Mutating a minibinder against a bacterial addiction module antidote protein

The target is a bacterial addiction module antidote protein: MNSGTSRPHDEAVVEMLKADPEFANEYLAVALEQADQPGGQQALLAALRHIAEAQGMSAVAERAGMPRESLYRALSPRGNPTLKTWLAVLNATGLHLSVVRPH

The starting binder, which serves as the first reference: QDIEEEILEVIDFLRSEGHDEKASDLAELVKEIKKEMFENPDEEDFRQKRILVKAMKAMVKRLER

Here is the predicted structure of the unmutated complex.
Amino acid sequence: MNSGTSRPHDEAVVEMLKADPEFANEYLAVALEQADQPGGQQALLAALRHIAEAQGMSAVAERAGMPRESLYRALSPRGNPTLKTWLAVLNATGLHLSVVRPH
Amino acid sequence: QDIEEEILEVIDFLRSEGHDEKASDLAELVKEIKKEMFENPDEEDFRQKRILVKAMKAMVKRLER
Repeated sequence: MNSGTSRPHDEAVVEMLKADPEFANEYLAVALEQADQPGGQQALLAALRHIAEAQGMSAVAERAGMPRESLYRALSPRGNPTLKTWLAVLNATGLHLSVVRPH
Repeated sequence: QDIEEEILEVIDFLRSEGHDEKASDLAELVKEIKKEMFENPDEEDFRQKRILVKAMKAMVKRLER
């Protein structure tokens, strides 16, 4: 039960991710494609935050090896996680990055 | 292209394929997107919504397979 100030559309996104965990793949992939655009870094953090919330922030934090409060702060709208932190959270949610060459 | 129209097409598809729970979740999202666009949110907030819509279209393509 969320007791915080979550916005209603955030809750809807989280419920979609719980109902269809593979949506996390599409969601994060699109966020990564646009990460270098205006607002893209914040949107990328929001996408990973929604994915982590769908799995449970306490459980994700435990798997990532960090305190729950640190995870919340890293993925907040004002967060600026290190690459190491970003990767740890991503792996804790069960996702793996790969890259392709344009040519 | 109108974000609301794109989401409504996704909702129609999901209902036609028997994914009523996902369709209901998306219907709620459409309502919130309209409200937030009316309130004139900043560029970063619009980016998040555009990403969600495009991701949902990719989800539909996966479910069609």

All structures and effects on binding described here are computed predictions, not measurements.

The first variant changes binder aspartate 25 to methionine, aspartate 45 to glutamate and arginine 47 to alanine. On the target, Asp25 touches Met16, Asp45 pairs with Arg7, and Arg47 hydrogen-bonds to Gln34 and the Pro38 backbone. No net effect is expected, and the reference stays. Met25 adds target Glu15 and Ala19, Glu45 keeps the salt bridge, and Ala47 reaches only Gly39. Either gains and losses cancel, or neither matters much.

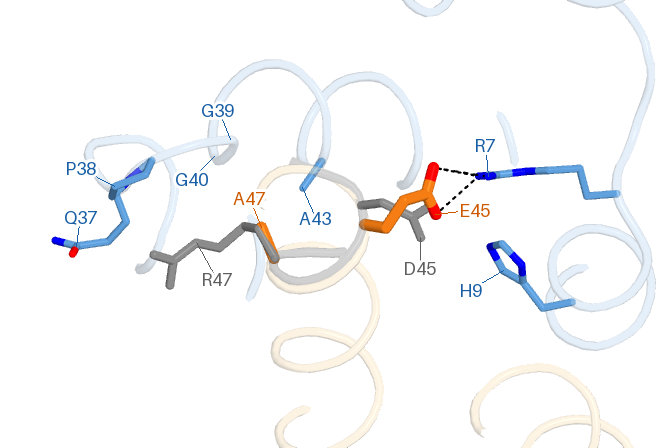
Arginine 47 to alanine and aspartate 45 to glutamate near target Arg7, Pro38 and Gly39, with old side chains gray, new ones orange and target residues blue. In every panel, a dashed line is a polar contact in that particular model; the discussion ignores those that don't recur across predictions.

Next, binder glutamate 32 goes to arginine and glutamate 44 to aspartate. Glu32 lies against target Pro8 and His9, and Glu44 against Gln42. Predicted binding is about the same, so neither is kept. Arg32 adds bonds to target Glu11 and the Pro8 backbone, while Asp44 shifts to Gly39. The new polar bonds may only repay the cost of shedding water.

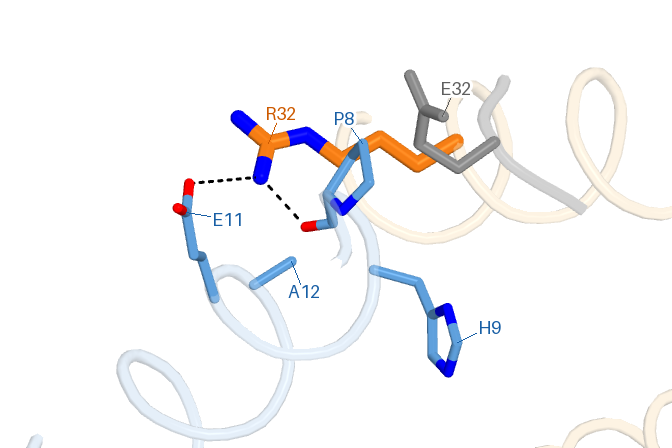
Glutamate 32 to arginine, with target Pro8, His9 and Glu11.

Binder glutamate 44 to valine is paired with alanine 55 to asparagine. Glu44 touches target Gln42, while Ala55 nestles among Phe23, Glu26 and Tyr27. The pair is expected to hurt badly and is dropped. No reliable bound structure emerges, so new contacts are unknown. A larger, polar side chain plausibly fits poorly against the aromatic rings, though the valine could also contribute.

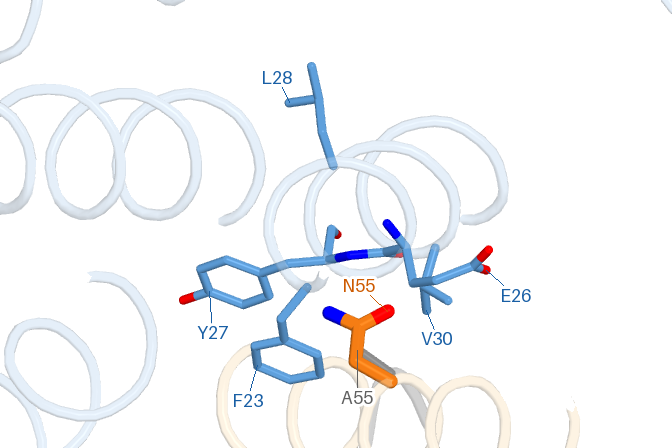
Alanine 55 to asparagine, with target Phe23, Glu26 and Tyr27.

Another variant combines binder glutamate 32 to arginine, beside target Pro8 and His9, with arginine 47 to glutamine, at target Gln34 and the following loop. It is expected neither to help nor to hurt, and the reference stands. Arg32 again pairs with target Glu11, while Gln47 only grazes its surroundings. The hydrogen bonds of binder Arg47 appear dispensable.

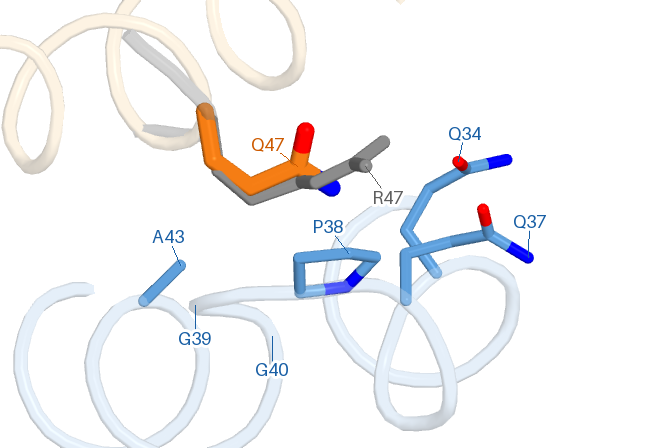
Arginine 47 to glutamine, with target Gln34, Gln37 and Pro38.

Binder aspartate 25 to methionine now comes with lysine 49 to tyrosine. Asp25 rests on target Met16, and Lys49 scarcely reaches His9. These mutations are expected to help, and the variant becomes the reference. Met25 spreads over target Glu15, Met16 and Ala19, while Tyr49 finds no lasting partner. Methionine probably suits this largely nonpolar patch better than a short acid does, but it brought no net gain in the first variant, so the credit stays shared.

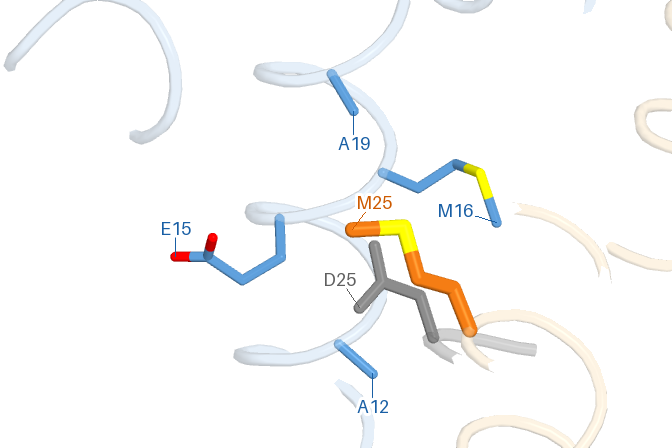
Aspartate 25 to methionine, with target Glu15, Met16 and Ala19.

The next mutations are binder glutamate 36 to glutamine and aspartate 45 to phenylalanine. Both acids pair with target Arg7, and Glu36 also hydrogen-bonds to the side chain and backbone of His9. Little change in binding is expected, and neither is adopted. Both new residues simply lean on target His9. The salt bridges to Arg7 seem replaceable, perhaps because aromatic contact compensates.

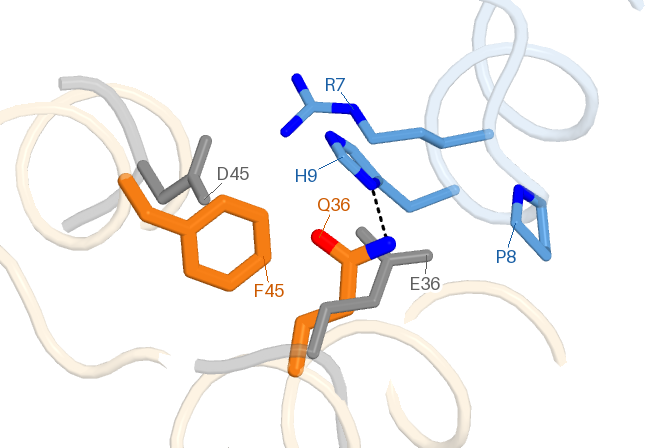
Glutamate 36 to glutamine and aspartate 45 to phenylalanine, with target Arg7, Pro8 and His9.

Binder leucine 29 to isoleucine, glutamate 32 to isoleucine and isoleucine 51 to valine are tried together. On the target, Leu29 touches His9, Ala12 and Val13; Glu32 touches Pro8 and His9; and Ile51 meets Tyr27, Val30, Ala31 and Gln34. The set is expected to help and joins the reference. Ile29 gives up His9, while Ile32 and Val51 keep the same neighbors. Binder Lys22 gains a salt bridge to target Asp20, and binder Asn40 a backbone hydrogen bond to target Arg7. The branched nonpolar side chains may seat the helices better, though none is tested alone.

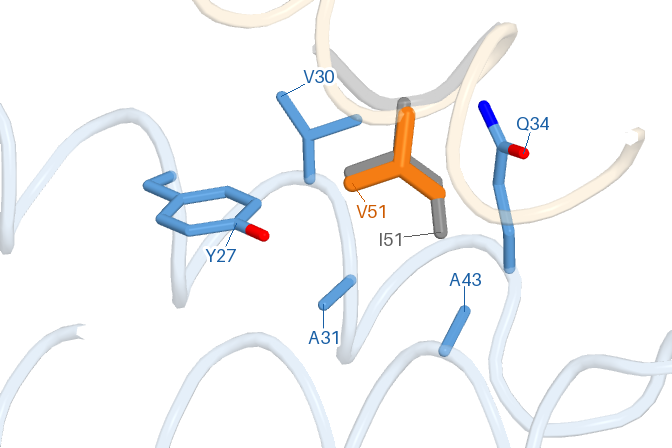
Isoleucine 51 to valine, with target Tyr27, Val30, Ala31 and Gln34.

Binder lysine 22 to arginine is combined with glutamine 48 to isoleucine. Lys22 pairs with target Asp20, and Gln48 hydrogen-bonds to target His9 while touching Ala43 and Ala46. This is expected to hurt, so the reference holds. Arg22 preserves the salt bridge. Ile48 keeps the alanine contacts but cannot make the hydrogen bond, and binder Leu26 leaves target Met16. The loss of a polar group at 48 is the likelier cause.

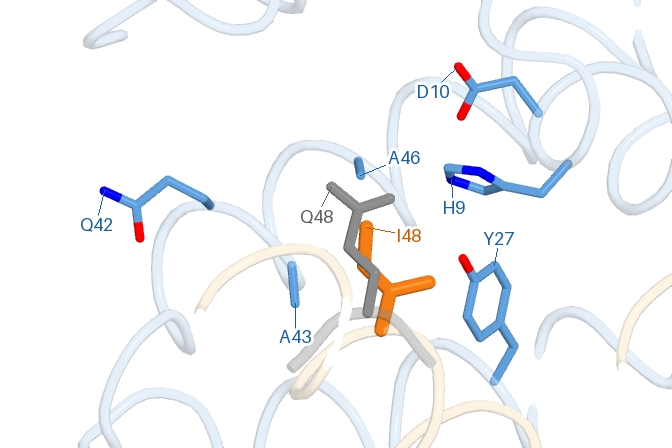
Glutamine 48 to isoleucine, with target His9, Ala43 and Ala46.

In the following variant, binder glutamate 36 goes to alanine, arginine 47 to lysine and arginine 62 to lysine. Glu36 bonds to target His9, Arg47 to Gln34 and Pro38, and Arg62 to the acidic cluster of Asp20, Glu22 and Glu26. The changes are expected to hurt severely and are discarded. Ala36 loses steady contact, Lys47 touches only target Gly39, and Lys62 retains only Glu26. Since position 47 tolerated earlier changes, suspicion falls on 36 and 62. Lysine lacks the broad guanidinium group that lets arginine span neighboring acids.

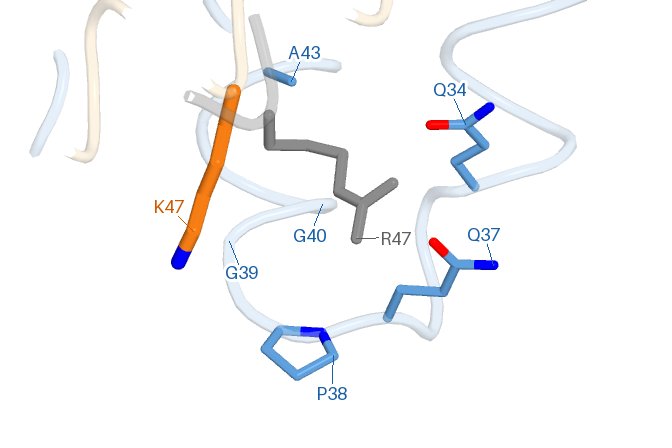
Arginine 47 to lysine, with target Gln34, Pro38 and Gly39.

Binder lysine 22 to histidine comes with alanine 58 to arginine. Lys22 pairs with target Asp20, and Ala58 touches Glu26. The expected effect is neutral, leaving the reference unchanged. His22 hydrogen-bonds to Asp20, and Arg58 extends to target Val30 and forms a salt bridge with Glu33. A charge pair gained may offset the one lost.

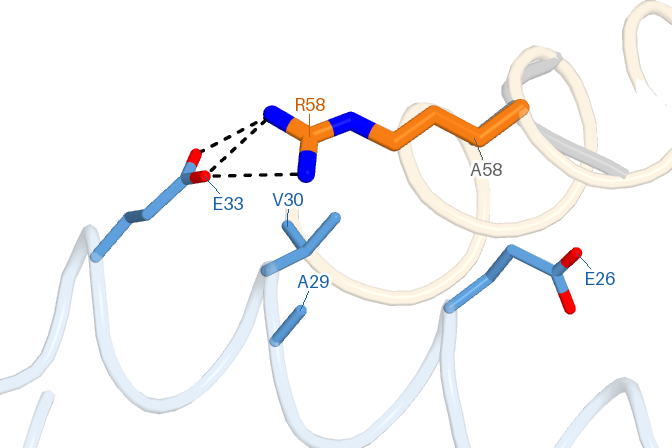
Alanine 58 to arginine, with target Glu26, Val30 and Glu33.

Next come binder aspartate 42 to threonine, leucine 52 to isoleucine and arginine 62 to isoleucine. Asp42, in a loop, brushes target Arg7; Leu52 sits on Val13 and Tyr27; and Arg62 engages the acidic cluster. Expected to hurt greatly, the variant is set aside. Thr42 has no stable partner, Ile52 loses target Val13, and Ile62 touches Glu26 without any salt bridge. This again suggests that the cluster needs arginine, although poorer packing at 52 may add to the loss.

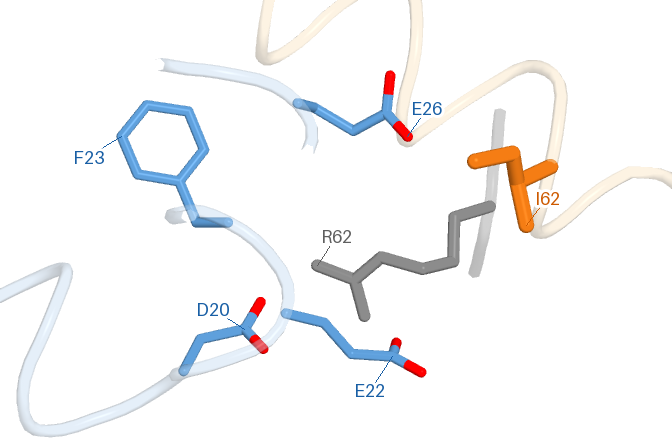
Arginine 62 to isoleucine, with target Asp20, Glu22 and Glu26.

Binder leucine 14 to alanine is paired with lysine 22 to arginine. Leu14, in the first helix, makes no regular contact with the target, while Lys22 pairs with target Asp20. The pair is expected to help, and both enter the reference. Ala14 stays off the interface and Arg22 keeps the same salt bridge, while binder Gln48 loses its hydrogen bond to target His9. The contacts do not explain the gain.

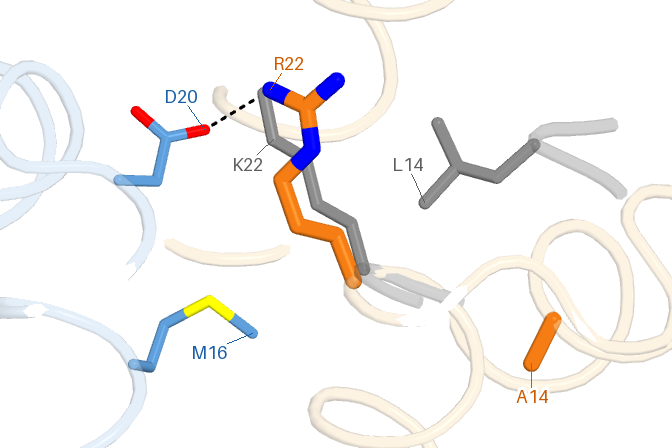
Lysine 22 to arginine and leucine 14 to alanine, with target Met16 and Asp20.

Binder methionine 37 to leucine accompanies glutamine 48 to isoleucine. Met37 has no consistent target partner, and Gln48 touches target Ala43 and Ala46. Together they are expected to hurt, and neither is kept. Contacts at both positions are unchanged, but binder Leu26 and Met59 part from target Met16. Because this reference already lacks the Gln48 hydrogen bond, its loss cannot be the explanation here. A branched residue at 48 may instead shift how the helices sit.

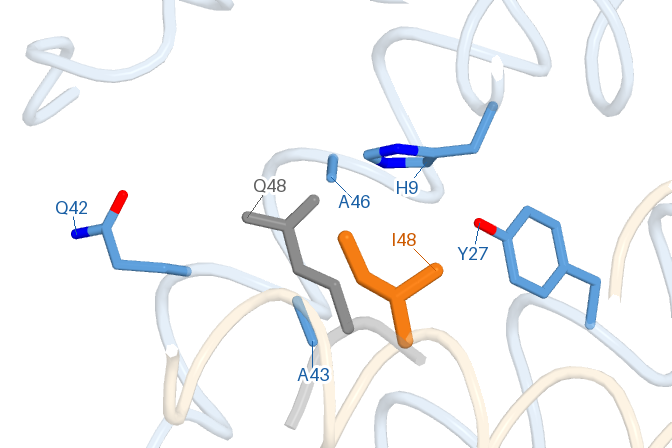
Glutamine 48 to isoleucine, with target Tyr27, Ala43 and Ala46.

Another variant takes binder arginine 22 to tryptophan and tyrosine 49 to tryptophan. Arg22 pairs with target Asp20, and Tyr49 skims Arg7 and His9. It is expected to hurt a great deal and is rejected. Trp22 leaves Asp20 for target Met16 and Phe23, and Trp49 rests on His9. Binder Met25, Leu26 and Ile29 all lose contacts, suggesting that the bulky ring at 22 displaces its neighbors as well as removing a charge pair.

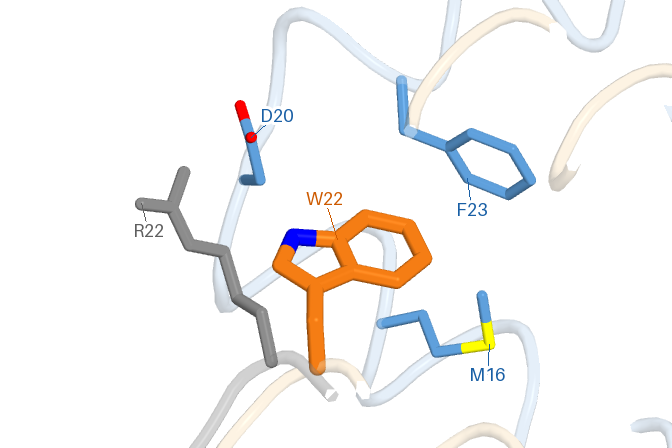
Arginine 22 to tryptophan, with target Met16, Asp20 and Phe23.

Binder asparagine 40 to aspartate, arginine 47 to alanine and leucine 52 to isoleucine follow. Asn40 has no firm contact, Arg47 bonds to target Gln34 and Pro38, and Leu52 touches His9, Val13 and Tyr27. No appreciable difference is expected, and the reference remains. Asp40 stays unengaged, Ala47 keeps only target Gly39, and Ile52 holds Val13 and Tyr27. Once more, the long side chain at 47 looks optional.

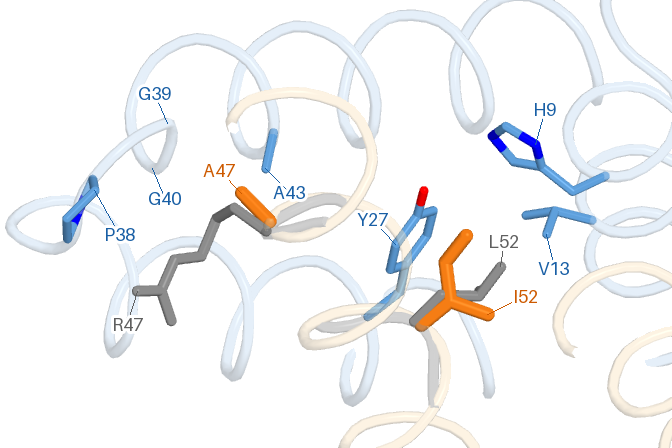
Arginine 47 to alanine and leucine 52 to isoleucine, with target Val13, Tyr27 and Gly39.

Binder glutamine 48 to isoleucine, leucine 52 to isoleucine and alanine 58 to arginine are then combined. On the target, Gln48 touches Ala43 and Ala46; Leu52 touches His9, Val13 and Tyr27; and Ala58 touches Glu26. The combination is expected to hurt sharply and is not carried forward. Ile48 keeps its neighbors, Ile52 retains only Tyr27, and Arg58 takes over target Glu33 from binder Lys54. Target Met16 again loses binder Leu26 and Met59. The mutations at 52 and 58 each appeared in neutral variants, so Ile48 is the main suspect, perhaps aggravated by another branched residue a turn away.

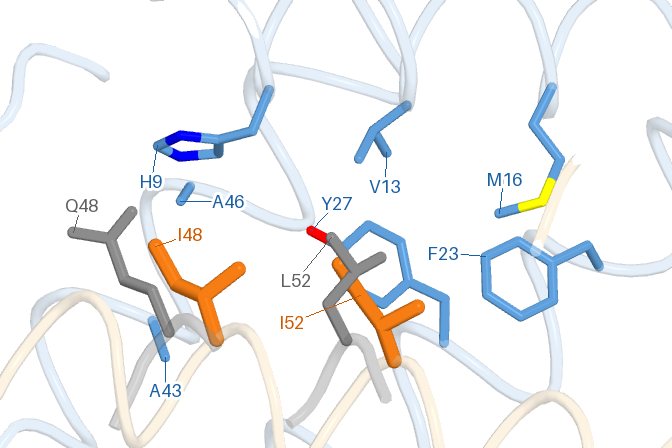
Glutamine 48 to isoleucine and leucine 52 to isoleucine, with target Val13, Met16, Tyr27 and Ala43.

Binder methionine 25 to valine is tried with glutamate 36 to glutamine. Met25 covers target Glu15, Met16 and Ala19, while Glu36 touches Pro8 and bonds to His9. These are expected to hurt strongly, and the reference is retained. Val25 reaches only Met16. Gln36 still bonds to the His9 side chain but loses the backbone bond and Pro8. As glutamine was tolerated earlier in a different setting, valine's short reach is the more plausible cause.

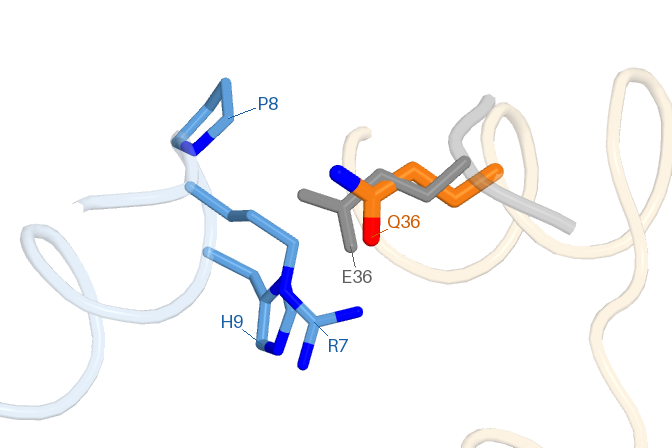
Glutamate 36 to glutamine, with target Arg7, Pro8 and His9.

The best design carries leucine 14 to alanine, lysine 22 to arginine, aspartate 25 to methionine, leucine 29 to isoleucine, glutamate 32 to isoleucine, lysine 49 to tyrosine and isoleucine 51 to valine. Together these are expected to help greatly relative to the start, and the interface is modelled with confidence.

Its sequence: QDIEEEILEVIDFARSEGHDERASMLAEIVKIIKKEMFENPDEEDFRQYRVLVKAMKAMVKRLER

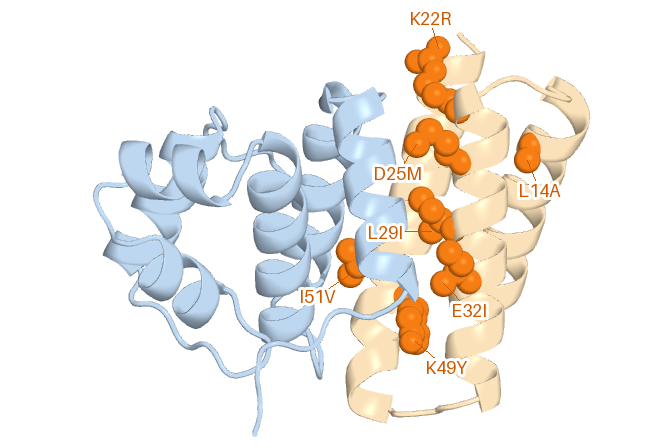
The whole final complex, with the target pale blue, the binder pale orange and side chains that differ from the start as orange spheres.

The predictions favor a binder whose second and third helices present a nonpolar face to target Val13, Met16, Phe23, Tyr27 and Val30. On the binder, that means a long methionine at 25, aliphatic residues at 26, 29, 51 and 52, methionines at 56 and 59, and a small alanine at 55. Around this face, they favor Ile32 against target Pro8, Glu36 bonding to target His9, Arg22 beside target Asp20, and Arg62 spanning target Asp20, Glu22 and Glu26. Binder positions 45 and 47 appear permissive despite their polar bonds.

The predictions disfavor variants with tryptophan at binder position 22, valine at 25, alanine at 36, isoleucine at 48, asparagine at 55, or lysine or isoleucine at 62. Since the mutations always came in groups, each single-position preference is an inference. Overall, keeping target Met16 covered and the acidic cluster paired seems to matter more for predicted binding than adding salt bridges elsewhere.